# Interface replacements in a minibinder against ribosomal protein uL16

The target is large ribosomal subunit protein uL16 from Pyrococcus furiosus.

Target sequence: MALRPAKIDRYVDKPAYTRREYIRGAPGPKITIFDMGNPAGDFEFEVSLHTAEPVQIRQNALEAARQQVNRYLQKNVGRSNYHFKIRVYPFQVLRENPMATGRKADRYGNGMRRPFGKPIGLAARLKKDQKILSIRVNRQHLKFAIEGARRAAMKFPCKCYYRIYDKEGNDVTTKILSQSL

Starting binder sequence: NIEEKIEEIIETIEDIIDNIRRIIELIENGEERDPETIFDIKLLIELLKASIERLIQLIKELIELLQ

This is the structural model for those sequences.
């Protein structure tokens, strides 16, 4: 039986990307549902929430916002009359403070070991102005979509702002601000 | 059930109180002539009206459950 050097073949046979999802000791995903209400509905407006700054949003914050906003929309709008979607995905693995595990661990190790901190959670990494979520509704429910976006923003560690788009994708926020709800 | 209805009533009252507090904060922060601030106040008033209507409906439903 001939033995092959494992080093050369490992990257072909071991997709590193999928192993993040199987990382031992990592917290299980908290947020797993990203579309709520009626995704197939035909709605006049989309209210979108954007971050005003680069930020990491932990999956716990995304799930809290999801639960609160979805409950709010179900109560005030009705499940068939909105489409609420989380538009960011928490695929970044968060680890413990590097000072707790990094440089001192390297000094105690066998020279080749670079221990990473323990996984403590998942987060979404967002750029400035990135859309976090959207709520599609018709005109009569627009006030609830705007308030839903504002309630979601309270769960996030960043400054947020919202915009309102029509079916053609035009930003109608200023027009709506000048009208009665 | 009765307990669930009472929880919904309490949540609705808390929403009403929160909206009133937010209106007061917008007035006190001094940007009342800013169109965005004016819109926010109008939005909160409309949400307050909707919450009051919901509260009335929830109380009617609770009374029916107690019969």
């Amino acid at each position: 039986m001939a033995l092959r050097p494992a080093k050369i073949d490992r990257y072909v046979d071991k997709p590193a990307y999928t192993r993040r999802e199987y990382i031992r000791g990592a917290p299980g995903p908290k947020i797993t549902i990203f579309d709520m209400g009626n995704p197939a509905g035909d709605f006049e407006f989309e209210v979108s929430l954007h971050t005003a700054e680069p930020v990491q949003i932990r999956q716990n914050a995304l799930e809290a916002a999801r639960q609160q906003v979805n409950r709010y929309l179900q109560k005030n709008v009705g499940r068939s009359n909105y489409h609420f979607k989380i538009r960011v995905y928490p695929f970044q693995v968060l680890r413990e403070n590097p000072m707790a595990t990094g440089r001192k661990a390297d000094r105690y190790g066998n020279g080749m070991r670079r221990p990473f901190g323990k996984p403590i959670g998942l987060a979404a990494r967002l750029k400035k102005d990135q859309k976090i979520l959207s709520i599609r509704v018709n005109r009569q429910h627009l006030k609830f979509a705007i308030e839903g976006a504002r309630r979601a923003a309270m769960k996030f560690p960043c400054k947020c702002y919202y915009r309102i788009y029509d079916k053609e994708g035009n930003d109608v926020t200023t027009k709506i601000l000048s009208q009665s709800l | 059930n009765i307990e669930e209805k009472i929880e919904e009533i309490i949540e609705t009252i808390e929403d009403i109180i929160d909206n009133i507090r937010r209106i007061i904060e917008l007035i006190e922060n001094g940007e009342e002539r800013d169109p965005e601030t004016i819109f926010d106040i109008k939005l909160l008033i409309e949400l307050l009206k909707a919450s009051i209507e919901r509260l009335i409906q929830l109380i009617k439903e609770l009374i029916e459950l107690l019969q």

All structures and effects on binding described here are computed, not measured.

## The binder's helices and connecting loop

Next to the baseline (the best design so far, initially the starting binder), the R21Q/D40S mutant is predicted to bind worse. Binder R21 in helix 1 has no stable target contact, and loop residue D40 only grazes target R150. The mutant cannot be placed reliably, which these sparse contacts do not explain.

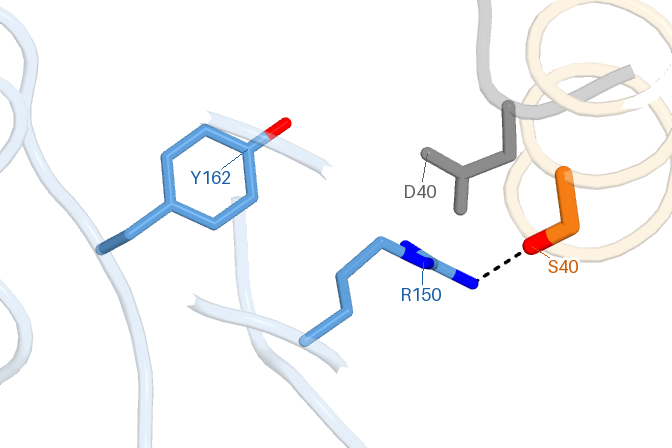
D40S with target R150 and Y162, showing the old side chain in gray, the new one in orange and target residues in blue. Throughout, dashed lines are the polar contacts of just the one model drawn; the text counts only contacts that most of the models share.

Consider N29K with I41K: predicted affinity is about that of the baseline, which is retained. Neither original residue steadily contacts the target. In helix 1, K29 approaches the like charge of target R4, while K41 in helix 2 remains unengaged.

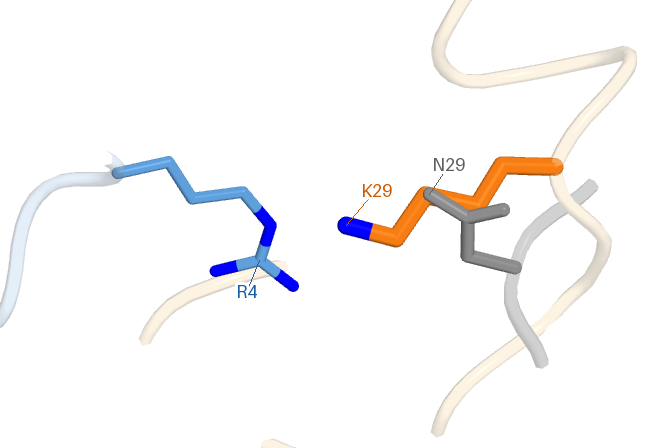
N29K with target R4.

The model indicates that F39M with L43Q weakens the interface. Loop residue F39 lies against target I146, I176, L177 and L181, and L43 in helix 2 meets target K143, I146 and L181. The mutant has no dependable pose, plausibly because this largely nonpolar patch loses an aromatic partner and receives a polar one.

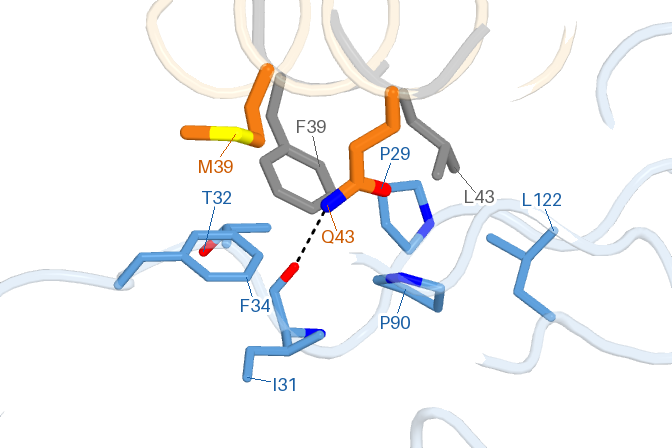
F39M and L43Q with target I31, F34 and L122, the old binder overlaid on the new pose.

Once R22Q and D40S are made, the computed interaction is undermined and the binder's placement becomes uncertain. In helix 1, R22 forms a salt bridge with target E147 but also sits near the positive target R150, so glutamine removes both an attraction and a repulsion. D40S recurs from the first mutant, although its effect is not isolated.

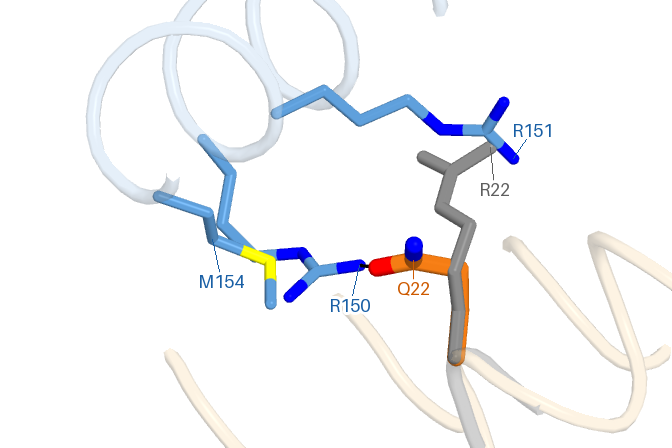
R22Q with target R150, R151 and M154, the old binder overlaid on the new pose.

## The loop near target Y162

Compared with the baseline, the I27E/I38G mutant is predicted to bind better, and both replacements are carried forward. Position 27 in helix 1 has no persistent contact before or after, whereas loop position 38, previously unengaged, now brushes target Y162 and L177. The binder shifts, its D18 gaining a salt bridge with target R150 as its F39 leaves target L177. Glycine may let the loop settle differently, but the contributions cannot be separated.

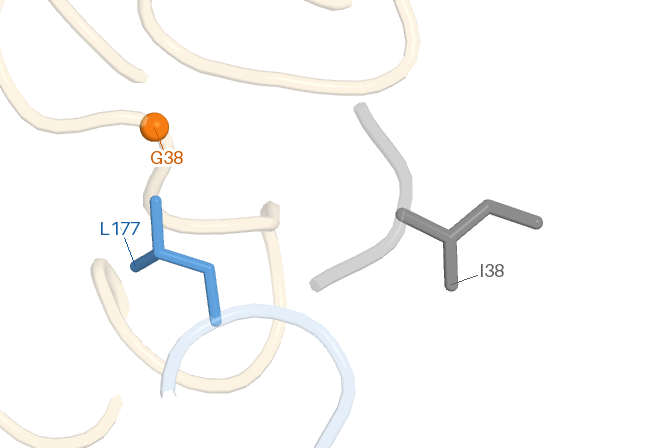
I38G with target L177, the old binder overlaid on the new pose.

Consider D18E with E36F: predicted affinity rises greatly, and this mutant becomes the baseline. Loop residue E36 forms a salt bridge with target R150, whereas F36 nestles among target L49, A149, R150, A153, C160, Y161 and Y162. Burying a ring in this mostly nonpolar pocket between helix and strands probably outweighs the lost charge pair. D18E may also contribute, since it relieves a close approach to the negative target E147, although E18 only skims target R150 here.

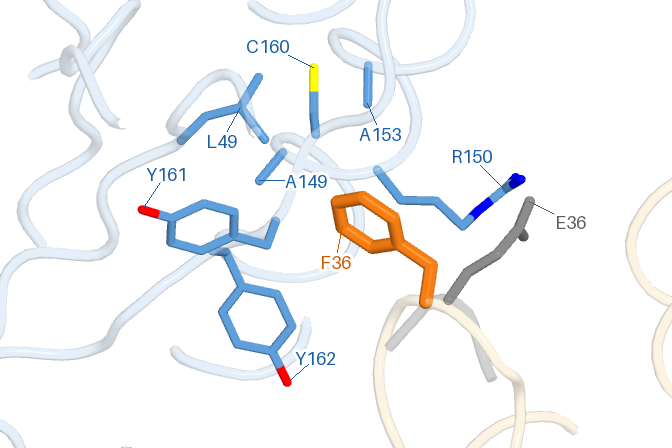
E36F with target L49, A149, R150, A153 and C160 to Y162.

According to the model, F36I with R54E weakens the interface severely. I36 retains only target R150 from the pocket, suggesting that a smaller, branched side chain cannot reach as far as the ring. Position 54 in helix 2 rests against target K75 as either residue.

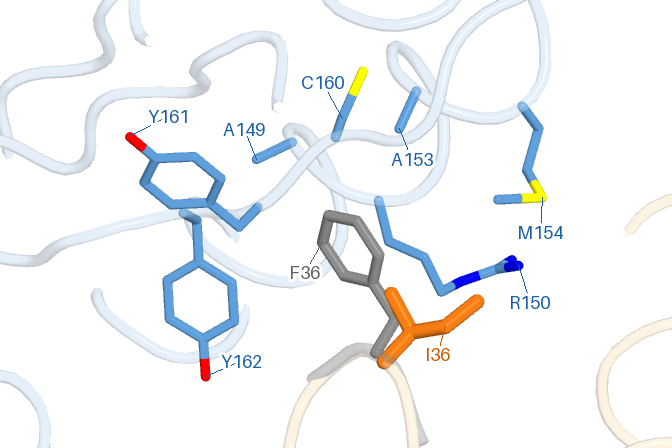
F36I with target A149, R150, A153 and Y162.

Once D15P and F36I are made, the predicted interaction is badly undermined, leaving no reliable pose. Proline removes the salt bridge from binder D15 to target R151 and probably distorts helix 1, while the loop again loses its pocket-filling ring.

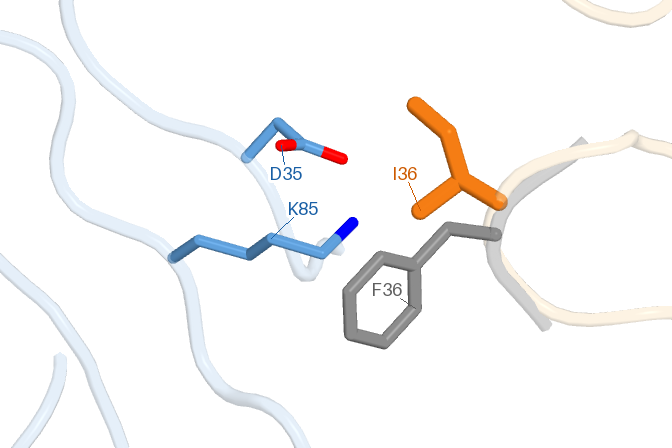
F36I with target D35 and K85, the old binder overlaid on the new pose.

## Helix 2 opposite target F144

Next to the baseline, the L47Y/A50Y mutant is expected to bind far worse. Binder L47 contacts target F144 and E147, and binder A50 also lies against F144. No convincing placement emerges, perhaps because the closely apposed helices lack room for both tyrosines.

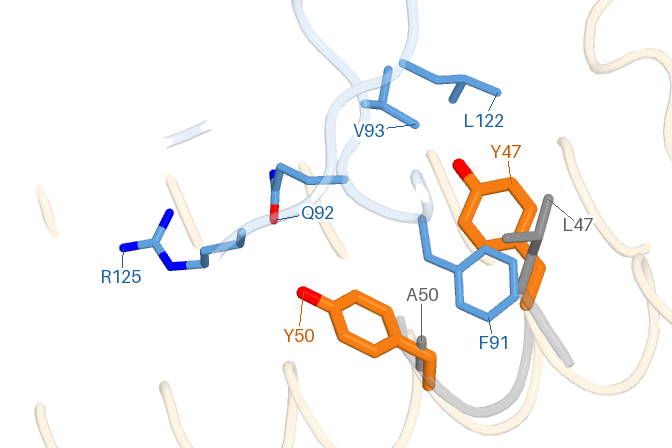
L47Y and A50Y with target F91, V93 and R125, the old binder overlaid on the new pose.

Consider A50T with R54E: modelled affinity is essentially unchanged, and neither is kept. T50 preserves the contact with target F144, and E54 touches target K75 as arginine does, without forming a salt bridge. This tolerance of R54E points to F36I as the likelier cause of the earlier F36I/R54E loss.

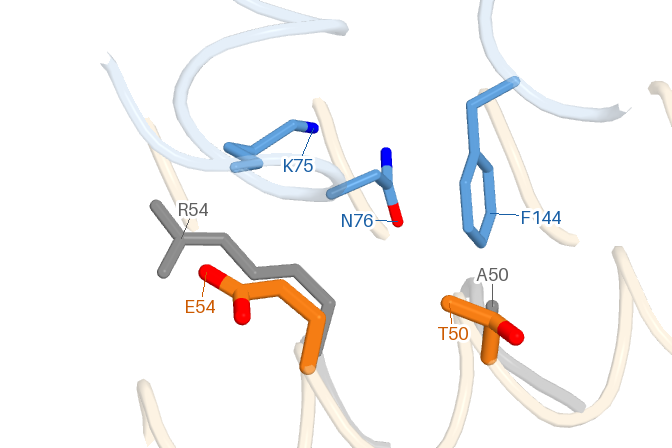
A50T and R54E with target K75, N76 and F144.

## The loop and helix 1 around target R150

The model finds that R22Q with F39W greatly weakens the interface. Q22 gives up the salt bridge with target E147 and hydrogen-bonds to target R150. W39 keeps the phenylalanine's contacts with target K143, I146 and L181 and adds E147, but binder L43 loses target K143. The larger ring may crowd its neighbours.

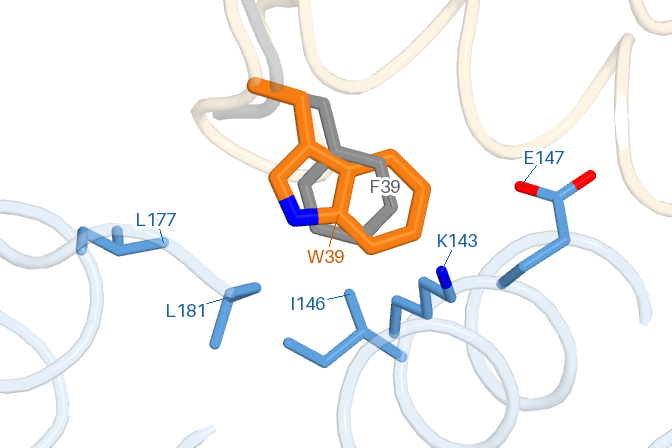
F39W with target K143, I146, E147, L177 and L181.

With T37F and F39Y in place, the computed interaction is undermined. Loop residue T37 touches target I146 and R150 and makes a backbone hydrogen bond with target Y162. F37 loses that bond and enters the pocket, where binder F36 relinquishes target L49 and A149, so the rings appear to compete. Y39 gains hydrogen bonds with target E147 and the I146 backbone but leaves target K143 and L181.

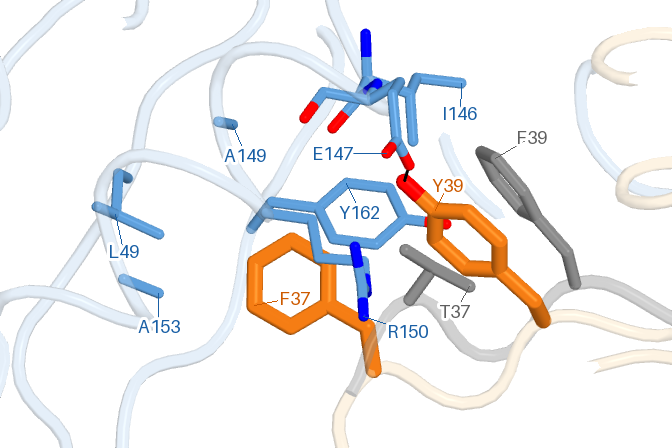
T37F and F39Y with target L49, I146, E147 and Y162, the old binder overlaid on the new pose.

Relative to the baseline, the D15R/F36M mutant is predicted to bind much worse, and its pose is unresolved. R15 puts a positive charge where aspartate pairs with target R151, and flexible methionine may fill the pocket less well than a flat ring. Either could account for the loss.

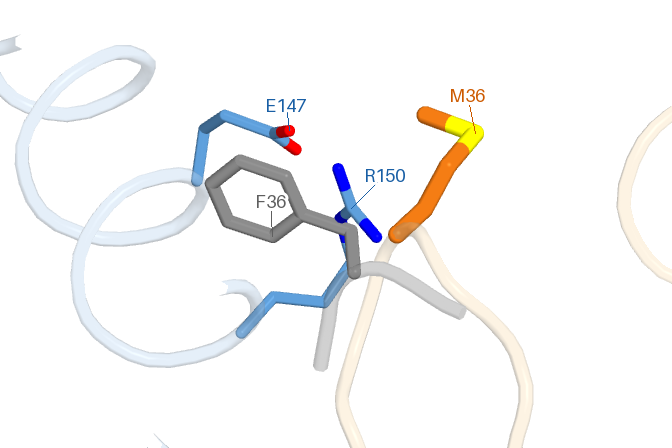
F36M with target E147 and R150, the old binder overlaid on the new pose.

Consider I10K with R22Q: predicted affinity is raised, and both join the baseline. Position 10 in helix 1 has no lasting target contact as either residue. Q22 again sacrifices the salt bridge with target E147, but replaces repulsion from target R150 with a hydrogen bond, plausibly a favorable exchange. The earlier losses involving R22Q may therefore reflect D40S and F39W, although a contribution from I10K cannot be excluded.

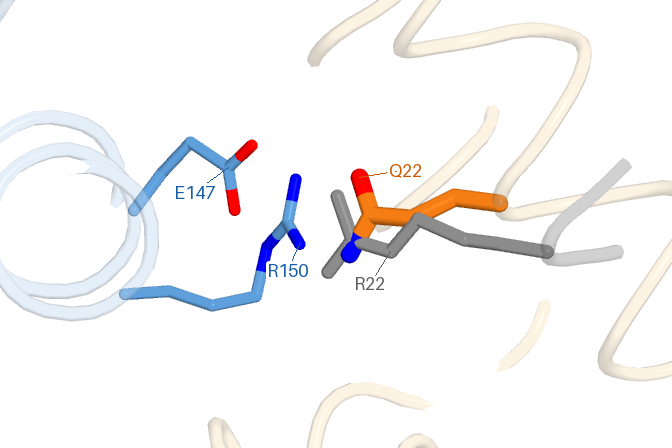
R22Q with target E147 and R150.

## The loop and the start of helix 2

In the model, F36K with L43N weakens the interface sharply. K36 leaves the pocket and hydrogen-bonds to the backbone of target M154 and F156, consistent with the cost of burying a charge. N43 bonds to the backbone of target K143 but loses the leucine's contact with target L181. The binder shifts, breaking the salt bridges from its D15 to target R151 and its E18 to target R150.

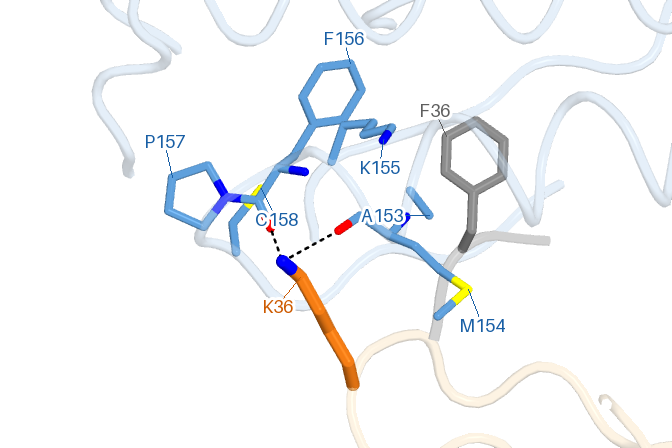
F36K with target A153 to C158, the old binder overlaid on the new pose.

Once F39W and L43Q are made, the predicted interaction is strongly undermined. W39 again adds target E147 to its contacts, while Q43 loses target K143 and scarcely reaches target L181. Extra bulk at 39, polarity at 43, or both appear to suit this patch poorly.

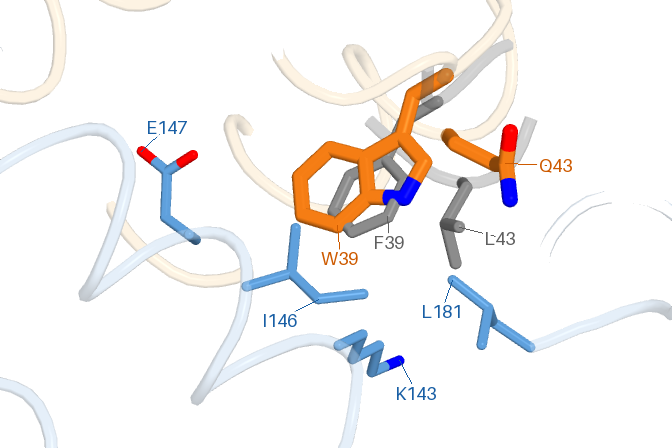
F39W and L43Q with target K143, I146, E147 and L181.

Next to the baseline, the F36E/T37S mutant is predicted to bind far worse and cannot be positioned with confidence. Glutamate restores the starting charge in place of the pocket-filling ring, and serine lacks the methyl group that may help T37 rest against target I146 and R150. The result agrees with the earlier gain from the mutant containing E36F.

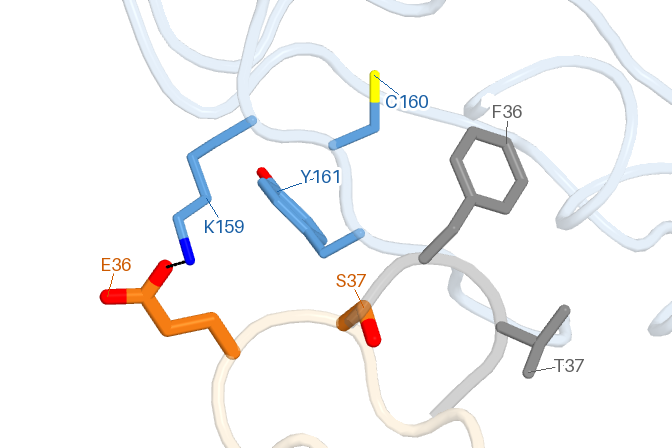
F36E and T37S with target K159, C160 and Y161, the old binder overlaid on the new pose.

## The interface as a whole

The best design carries I10K, D18E, R22Q, I27E, E36F and I38G. Its interface is modelled with confidence, and it is predicted to bind far better than the starting binder.

Final binder sequence: NIEEKIEEIKETIEDIIENIRQIIELEENGEERDPFTGFDIKLLIELLKASIERLIQLIKELIELLQ

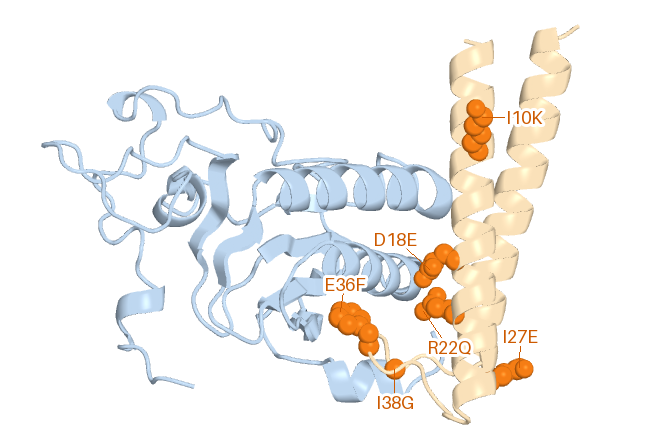
The final complex, with the target in pale blue, the binder in pale orange and side chains that differ from the start as orange spheres.

The predictions favor phenylalanine at binder position 36, in the pocket lined by target L49, A149, A153 and Y162. Every mutant that replaces it with isoleucine, methionine, lysine or glutamate fares far worse, although paired replacements make each single-residue assignment an inference. Nearby, the favored loop has T37 hydrogen-bonded to target Y162, glycine at 38, and F39 joining helix 2 residue L43 over target K143 and L181.

Along helix 1, the predictions favor acidic side chains opposite the target's basic ones: binder E11 with target R71, D15 with K75 and R151, and E18 with R150. Neutral Q22 supplies a hydrogen bond to target R150. On helix 2, L47 and a small residue at 50, alanine or threonine, cover target F144, while E46 pairs with target K143. The changes to avoid, judging from the mutants predicted to bind worse, are proline or arginine at 15, a competing ring at 37, methionine or larger aromatics at 39, serine at 40, polar amides at 43, and tyrosines together at 47 and 50.